Engineer: The target is an SRPBCC family protein from Alphaproteobacteria.

Target sequence: MREIVLSSYLNAPLDRIWTEVQRPELLSFVARPIVEFSPVVPSSFPEAWEAGDYIVSMAWRGIVPLGRQTISISHPEAPSGTRQLRDNGHSAMIKRWDHLITLELDGSGTRYTDRVAIEAGILTLPVARFAESFYAHRQRRWQKLVDSDFDYGIA

Starting minibinder: NKIFLYFDAKKNRLVAKSDNFLAYVDLSSDDLDFYFYNLNDDVDDDDKDYFASAFFVFVLYYFRYHSQ

In silico complex, binder last:
């Protein structure tokens, strides 16, 4: 098992970041252009994540199929001034891709942390190295989104 | 900008190489040791992410075919 932990500061109030991270549109924005997610079951995403399981298909750069993944959403209990969103994910080739997002107050802004636990057997090291790059990319995308005052239409 | 993805039979490695990056997985190692090198200074983060993701896809597909 390998764990990746990456944090950054987002210059926006915690409650705003919490609203945005609940959106499936946020997932699409921060993954772009590396991975495209498409809903399979249910056949469309809600406006905001509800606790439960979502089957999605993934495509590298929107072209190369990567297969299906189960996204398993929950909202763990968290201390005052903290919010947590968990995606306890898995797929056929990646037994565990367990992602915990933690938001904490940091002055007038938000300390955003991705914690990801990966179990993929013989593939664990390659998958973990990709995850390091992928979550760093996601956090740079978050910065762009916040800096644009949450304009999801930017590239 | 071109990424060459290949199996190096002499060294038993899956390899990705471009102008700016070299990466490989050592297929002879128990843990599939992964190596990544910047070949030039001051490389763009988005180019690095693209390269890393392309290599990851190559590795996944290699093992998908060899798991049957």
């Amino acid at each position: 098992m390998r764990e990746i932990v990456l944090s950054s500061y987002l210059n926006a109030p915690l409650d705003r970041i919490w609203t945005e991270v609940q959106r499936p549109e946020l997932l699409s924005f921060v993954a772009r252009p590396i991975v495209e997610f498409s809903p399979v079951v249910p056949s469309s995403f809600p406006e905001a994540w509800e606790a439960g399981d979502y089957i999605v298909s993934m495509a590298w750069r929107g072209i190369v199929p990567l297969g299906r993944q189960t996204i398993s959403i929950s909202h763990p209990e968290a201390p005052s001034g903290t919010r947590q969103l968990r995606d306890n994910g898995h797929s056929a080739m990646i037994k565990r891709w367990d992602h915990l997002i933690t938001l904490e107050l940091d002055g007038s802004g938000t300390r955003y942390t991705d914690r990801v636990a990966i179990e993929a057997g013989i593939l664990t090291l390659p998958v973990a190295r990709f995850a390091e790059s992928f979550y760093a990319h996601r956090q740079r995308r978050w910065q762009k989104l916040v800096d644009s005052d949450f304009d999801y239409g930017i590239a | 900008n071109k990424i060459f993805l290949y199996f190096d039979a002499k060294k038993n490695r899956l390899v990705a190489k471009s102008d700016n990056f070299l990466a490989y997985v050592d297929l002879s190692s128990d843990d599939l040791d992964f190596y990544f090198y910047n070949l030039n200074d001051d490389v763009d983060d988005d180019d690095k992410d693209y390269f890393a993701s392309a290599f990851f896809v190559f590795v996944l597909y290699y093992f998908r075919y060899h798991s049957q």

Analyst: Every structure and outcome here is computed, with no assay behind any verdict.

Engineer: The first trial combines V25A, D49E and Y50A in the binder. Strand residue Val25 grazes target Pro126. On the binder's helix, Asp49 touches target Ile34, hydrogen-bonds to Ser133 and His137 and forms a salt bridge with Arg140, while Tyr50 rests against target Trp60 and Arg61. Is this variant a weaker or stronger predicted partner?

Analyst: Much weaker, it appears. The binder has no reliable placement, so its contacts cannot be read and no single replacement can be blamed. The starting design remains the reference.

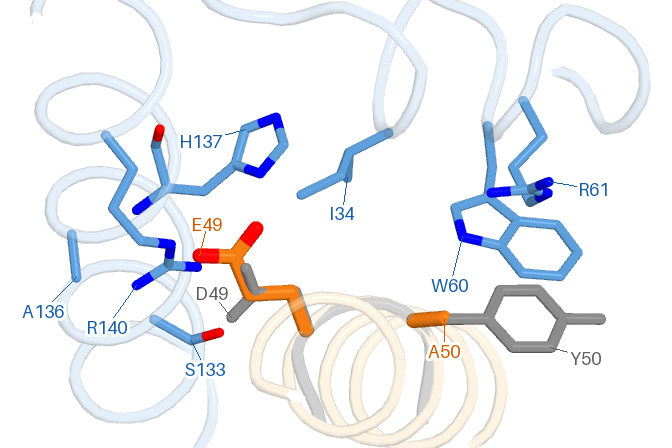
D49E and Y50A laid onto the earlier pose near target Trp60, Arg61, His137 and Arg140, with old side chains gray, new ones orange and target residues blue. In every panel, a dashed line is a polar contact in that particular model; the discussion ignores those that don't recur across predictions.

Engineer: The binder's helical Ala54 sits against target Trp60. With A54E, would the modelled complex be more or less stable?

Analyst: Far less stable. Glu54 still meets Trp60, but binder Leu32 loses target Pro126. A long, charged side chain probably fits poorly where a methyl group meets an aromatic ring.

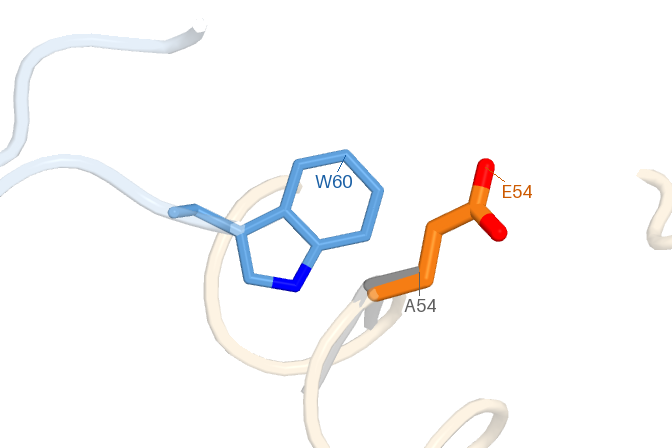
A54E beside target Trp60.

Engineer: Y50D replaces the binder ring that lies against target Trp60 and Arg61. What is the predicted consequence for binding?

Analyst: None. Asp50 gives up that packing and forms a salt bridge with Arg61, plausibly an even trade. The reference keeps its tyrosine.

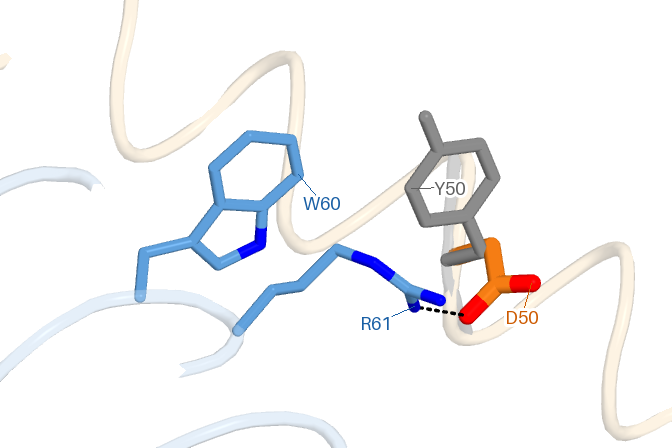
Y50D with target Trp60 and Arg61.

Engineer: The binder's helical Phe56 contacts target Val127 and Phe130. Is predicted binding preserved, improved or reduced following F56M?

Analyst: Sharply reduced. Met56 retains only Phe130. Elsewhere, binder Phe36 meets target Arg129, and binder Lys48 comes near that same positive charge. A flexible chain likely covers this hydrophobic stretch of target helix less well than a broad ring.

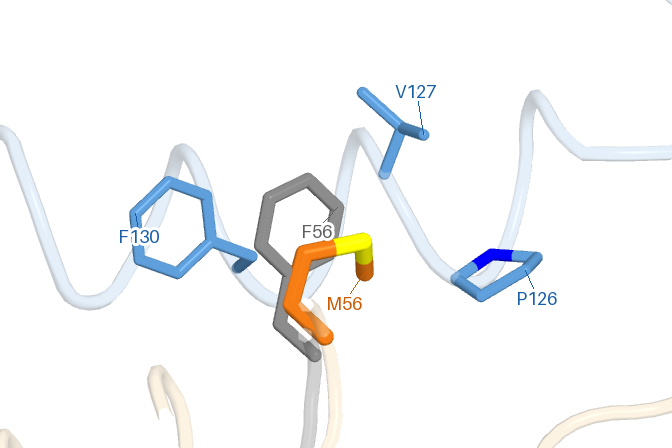
F56M with target Pro126, Val127 and Phe130.

Engineer: R64E reverses the charge of a binder helix residue that just brushes target Met93. What affinity change is expected?

Analyst: None to speak of. Glu64 brushes Met93 too, suggesting that the position is too peripheral for its charge to matter. Arg64 stays.

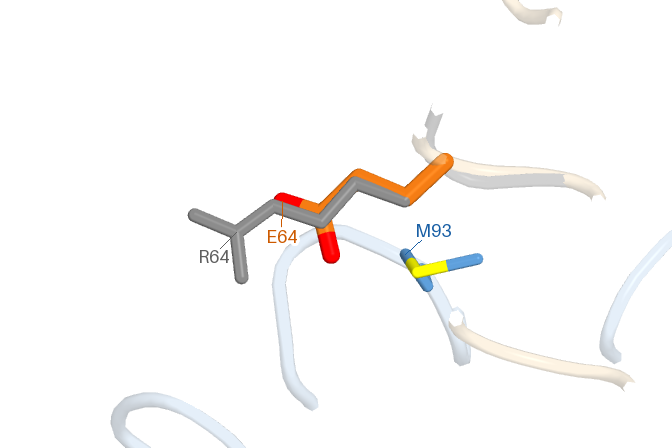
R64E near target Met93.

Engineer: Phe34, in a binder loop, leans on target Pro126 and Arg129. Is F34M predicted to be better, worse or a tie?

Analyst: Better, and it becomes the reference. Met34 keeps both contacts. Binder Asp33 now touches target Leu125 and forms a salt bridge with Arg129, and binder Phe56 reaches Pro126. The slimmer side chain may let the loop settle more snugly against the target helix.

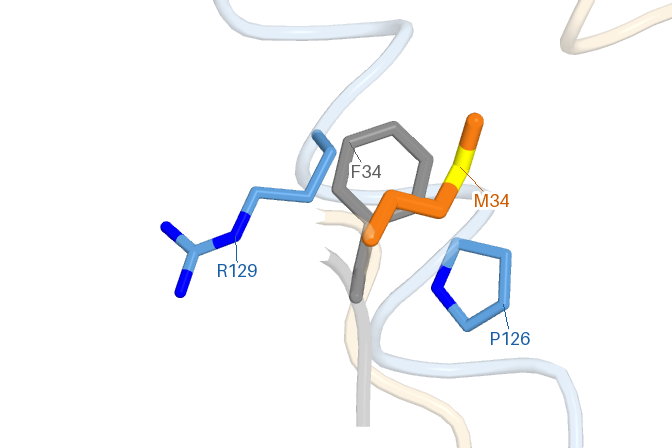
F34M with target Pro126 and Arg129.

Engineer: In this reference, binder Asp49 hydrogen-bonds to target His137 and pairs with Arg140. Does D49L make a weaker or stronger partner in the prediction?

Analyst: A far weaker one. Leu49 touches target Ile34, Ser133 and His137, but cannot make either polar interaction. Binder Ser53 gains target Phe130, while binder Asp31 and Asp33 lose Leu125 and the Asp33 bridge to Arg129 breaks. Hydrophobic contact seems a poor substitute for the carboxylate.

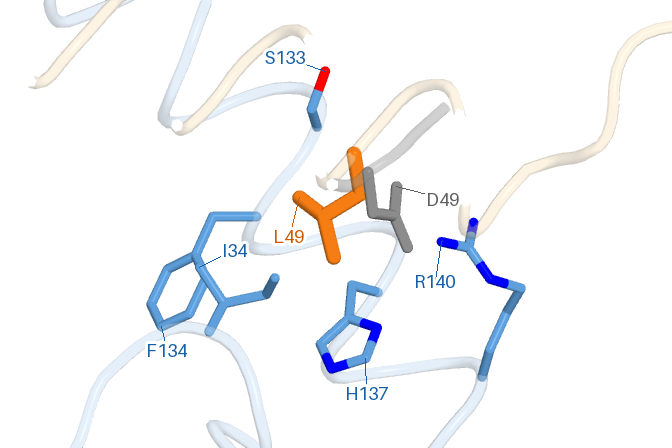
D49L with target Ile34, Ser133, His137 and Arg140.

Engineer: Take D49M, F56Y and R64Y together. Binder Asp49 holds target His137 and Arg140, Phe56 covers target Pro126, Val127 and Phe130, and Arg64 skims target Pro65. Would the computed complex be more or less stable?

Analyst: Much less stable. Met49 spreads across target Ile34, Phe130, Ser133, Phe134 and His137, Tyr56 keeps Val127 and Phe130 but loses Pro126, and Tyr64 meets Met93. The effects cannot be separated, though losing the carboxylate again is a likely contributor.

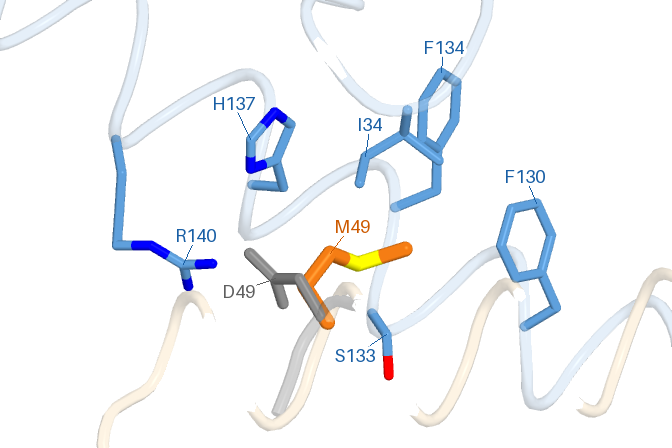
D49M with target Ile34, Phe130, Ser133, Phe134, His137 and Arg140.

Engineer: Now L22F, F36I and A52I. On the binder's strands, Leu22 has no consistent target contact and Phe36 grazes target Arg129. On its helix, Ala52 hardly reaches target Ser133. What is the predicted effect on binding?

Analyst: Improvement. All three join Met34 in the reference. Ile52 sits against Ser133, while neither Phe22 nor Ile36 holds a target contact. Binder Ser53 gains target Phe130, and binder Leu32 loses Pro126. Isoleucine may fill a gap at the interface, but the strand replacements could also help through the binder's own packing.

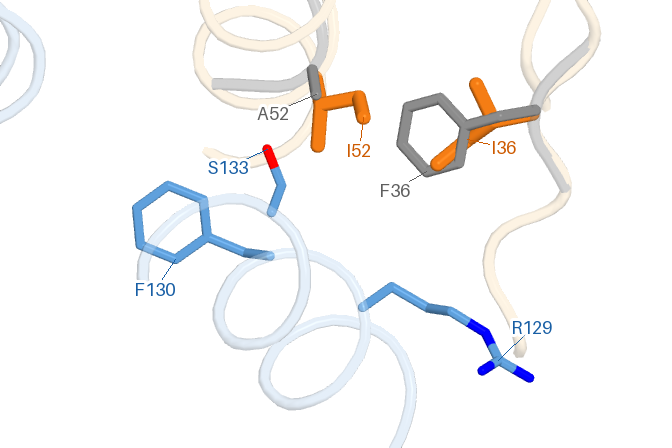
A52I and F36I near target Arg129, Phe130 and Ser133.

Engineer: Late in the binder's helix, Phe63 lies against target Ile122 and Leu123. Does F63L preserve, improve or reduce modelled binding?

Analyst: It preserves it. Leu63 only skims Leu123, while binder Leu32 regains target Pro126. Either that compensates or the ring contributes little. The reference keeps Phe63.

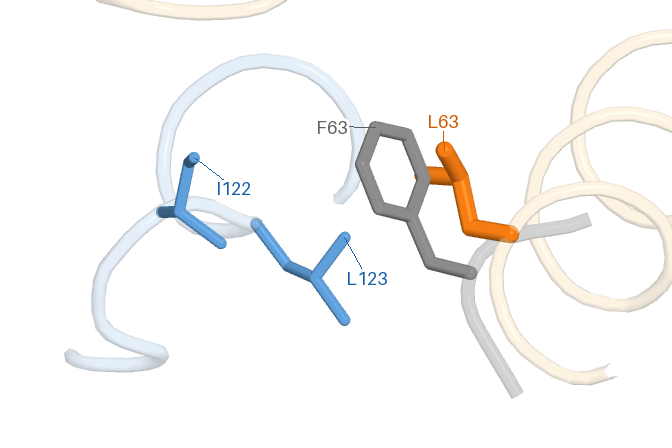
F63L with target Ile122 and Leu123.

Engineer: Consider D49E, I52V and F63L. Binder Asp49 currently hydrogen-bonds to target Ser133 and His137 and pairs with Arg140. Ile52 touches target Ser133, and Phe63 target Ile122 and Leu123. What is the expected affinity change?

Analyst: A decrease. Glu49 touches Ser133 and His137 without the hydrogen bonds or salt bridge. Val52 keeps Ser133, Leu63 grazes Leu123, and binder Val57 loses target Leu66. Since F63L alone is neutral, suspicion falls on the other two, particularly the lost polar bonds.

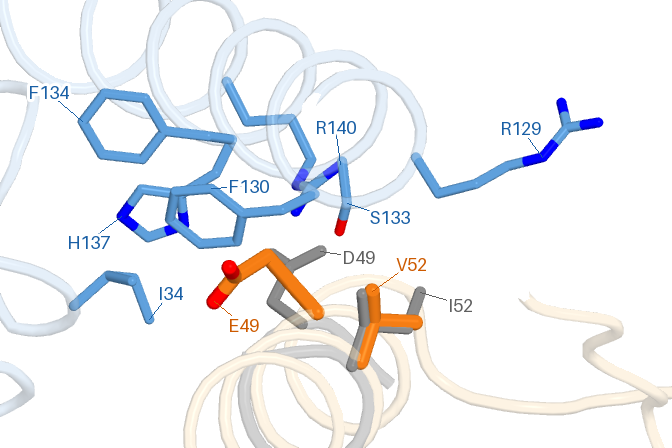
D49E and I52V with target Ser133, His137 and Arg140.

Engineer: The binder's loop residue Leu32 rests on target Ile122. How does the prediction tag L32F: better, worse or tie?

Analyst: Tie. Phe32 rests on the same isoleucine and finds no new partner, so the extra bulk apparently adds nothing. Leu32 stays.

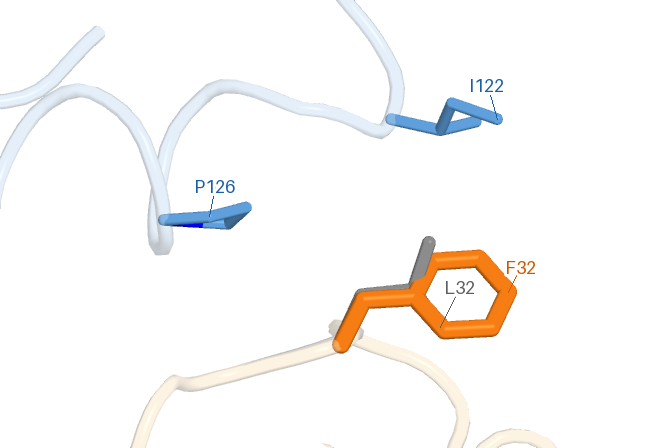
L32F with target Ile122 and Pro126.

Engineer: Here are L32K, S53V and F56I. Binder Leu32 touches target Ile122, Ser53 lies against target Trp60 and Phe130 and hydrogen-bonds to the tryptophan, and Phe56 covers target Pro126, Val127 and Phe130. Is the predicted partner weaker or stronger?

Analyst: Far weaker. Lys32 only brushes Ile122 and Pro126. Val53 keeps its neighbors and adds target Ile34, but loses the hydrogen bond. Ile56 retains all its partners, and binder Ile52 gains Phe130. The missing bond, the smaller side chain at 56 and a charge beside hydrophobic residues could each cost something.

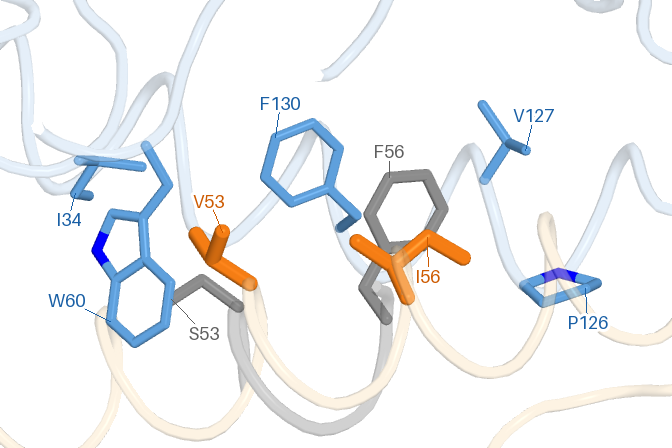
F56I and S53V with target Ile34, Trp60, Pro126, Val127 and Phe130.

Engineer: F22I comes with M34F and I52A, which restore two starting residues. Binder Phe22 has no lasting target contact, Met34 touches target Pro126 and Arg129, and Ile52 meets target Ser133. Would the modelled complex be more or less stable?

Analyst: Less stable by a wide margin. Ile22 stays off the target, Phe34 keeps both contacts, and Ala52 hardly reaches Ser133. Binder Leu32 gains Pro126, but Asp49 loses its packing with target His137, and Asp33 loses Leu125 and its bridge to Arg129. That mirrors the earlier gain with Met34, though the other replacements may share the blame.

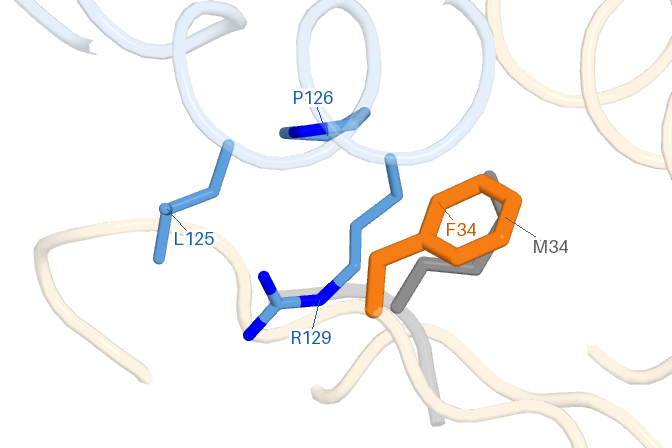
M34F with target Leu125, Pro126 and Arg129.

Engineer: D46Y, Y50R and A54I all fall on the binder's helix. Asp46 lightly touches target His137, Arg140 and Lys144, Tyr50 lies against target Trp60 and Arg61, and Ala54 against Trp60. What is the predicted binding consequence?

Analyst: Decline, and a steep one. No dependable bound arrangement emerges, so explanations are tentative. Arg50 could repel target Arg61, Ile54 could crowd Trp60, and Tyr46 removes a negative charge near basic target residues.

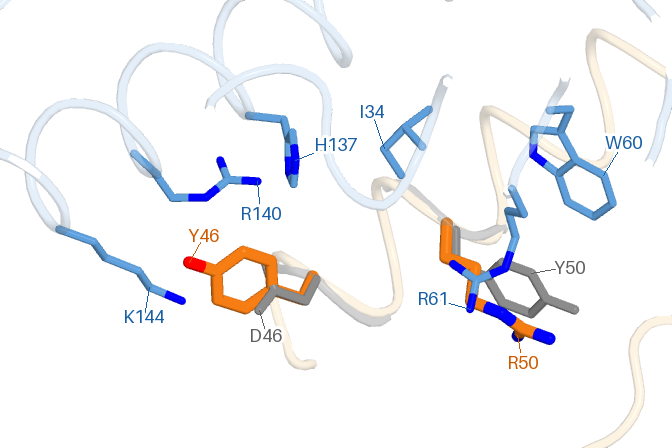
D46Y and Y50R laid onto the earlier pose near target Trp60, Arg61, His137, Arg140 and Lys144.

Engineer: What about L32M, D45R and S53F? Binder Leu32 contacts target Ile122, helical Asp45 touches target Arg140, and Ser53 hydrogen-bonds to target Trp60 beside Phe130. Is computed binding preserved, improved or reduced?

Analyst: Greatly reduced. Met32 shifts to target Pro126, and Arg45 puts a positive charge against Arg140. Phe53 leaves Trp60 for target Ile34, Phe130, Ser133 and Phe134, while binder Asp49 loses its hold on His137. Repulsion and crowding are both plausible, and this trial cannot distinguish them.

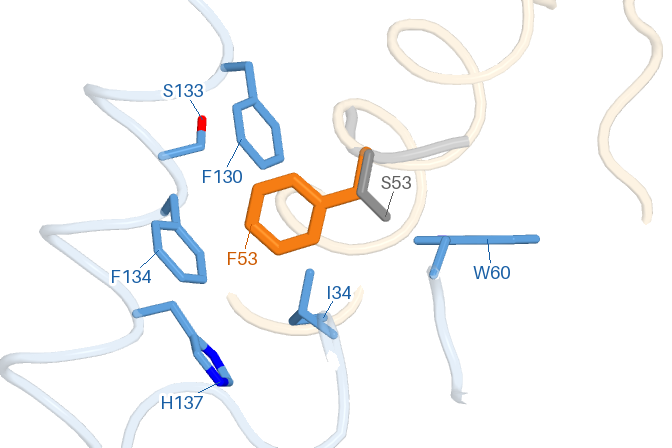
S53F with target Ile34, Trp60, Phe130, Ser133 and Phe134.

Engineer: Y50H changes the binder ring resting on target Trp60 and Arg61. What affinity change is expected?

Analyst: Essentially none. His50 keeps both contacts and adds a hydrogen bond to Arg61. Together with Y50D, this suggests several ways of engaging that arginine serve equally well. Tyr50 stays.

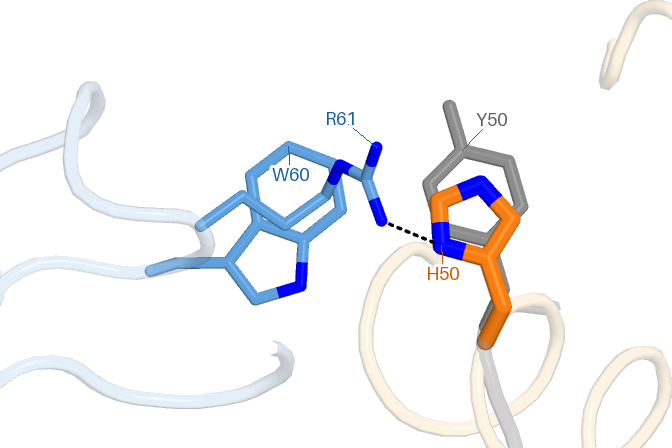
Y50H with target Trp60 and Arg61.

Engineer: Take D49E alone, at the binder aspartate that hydrogen-bonds to target Ser133 and His137 and pairs with Arg140. Is the prediction better, worse or a tie?

Analyst: Worse. Glu49 keeps His137 and the salt bridge but loses the hydrogen bond to Ser133. The charge is unchanged, so the extra methylene probably spoils the geometry. The aspartate stays.

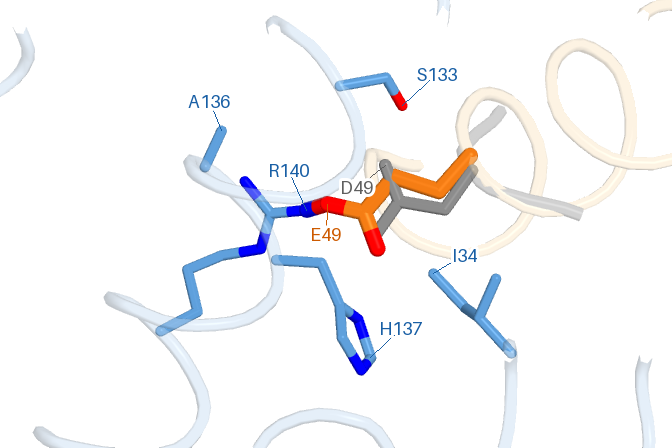
D49E with target Ser133, His137 and Arg140.

Engineer: Which design is best overall?

Analyst: The reference carrying L22F, F34M, F36I and A52I. Its predicted binding is far better than the starting design's, and its interface is modelled with confidence.

Final sequence: NKIFLYFDAKKNRLVAKSDNFFAYVDLSSDDLDMYIYNLNDDVDDDDKDYFISAFFVFVLYYFRYHSQ

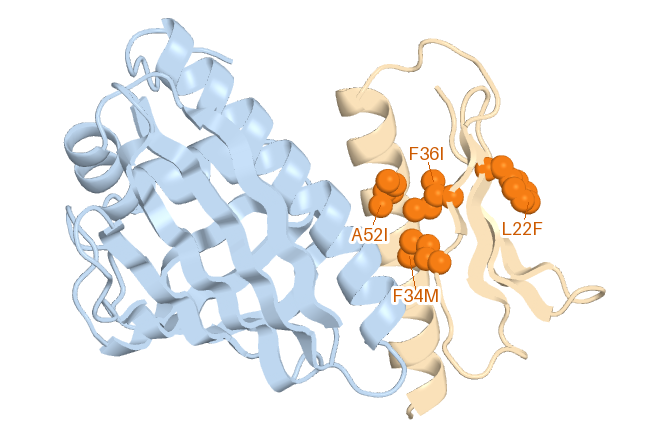
The final complex, with the target pale blue, the binder pale orange and side chains that differ from the start as orange spheres.

Engineer: What does this target want from a binder?

Analyst: The predictions favor a short carboxylate at binder position 49, facing target Ser133, His137 and Arg140. Glutamate falls short there, and leucine does far worse. They also favor Phe56 against the target's hydrophobic Pro126, Val127 and Phe130, and a small Ala54 against target Trp60. Binder Ser53, hydrogen-bonded to that tryptophan, looks worth keeping, although it only changes in combinations.

In the binder's loop, methionine is preferred to phenylalanine at 34, apparently helping Asp33 pair with target Arg129. Ile52 against target Ser133 is favored as a set with binder Phe22 and Ile36. Binder Val57 and Tyr61 contact the target strand residues Trp60, Val64, Pro65 and Leu66, but their importance is untested.

There is latitude elsewhere in the binder: tyrosine, aspartate or histidine at 50, leucine or phenylalanine at 32 and 63, and arginine or glutamate at 64. The predictions argue against removing the charge at 49, putting glutamate at 54 or giving up the ring at 56. More tentatively, they discourage bulk at 53 and positive charges facing target Arg61 or Arg140.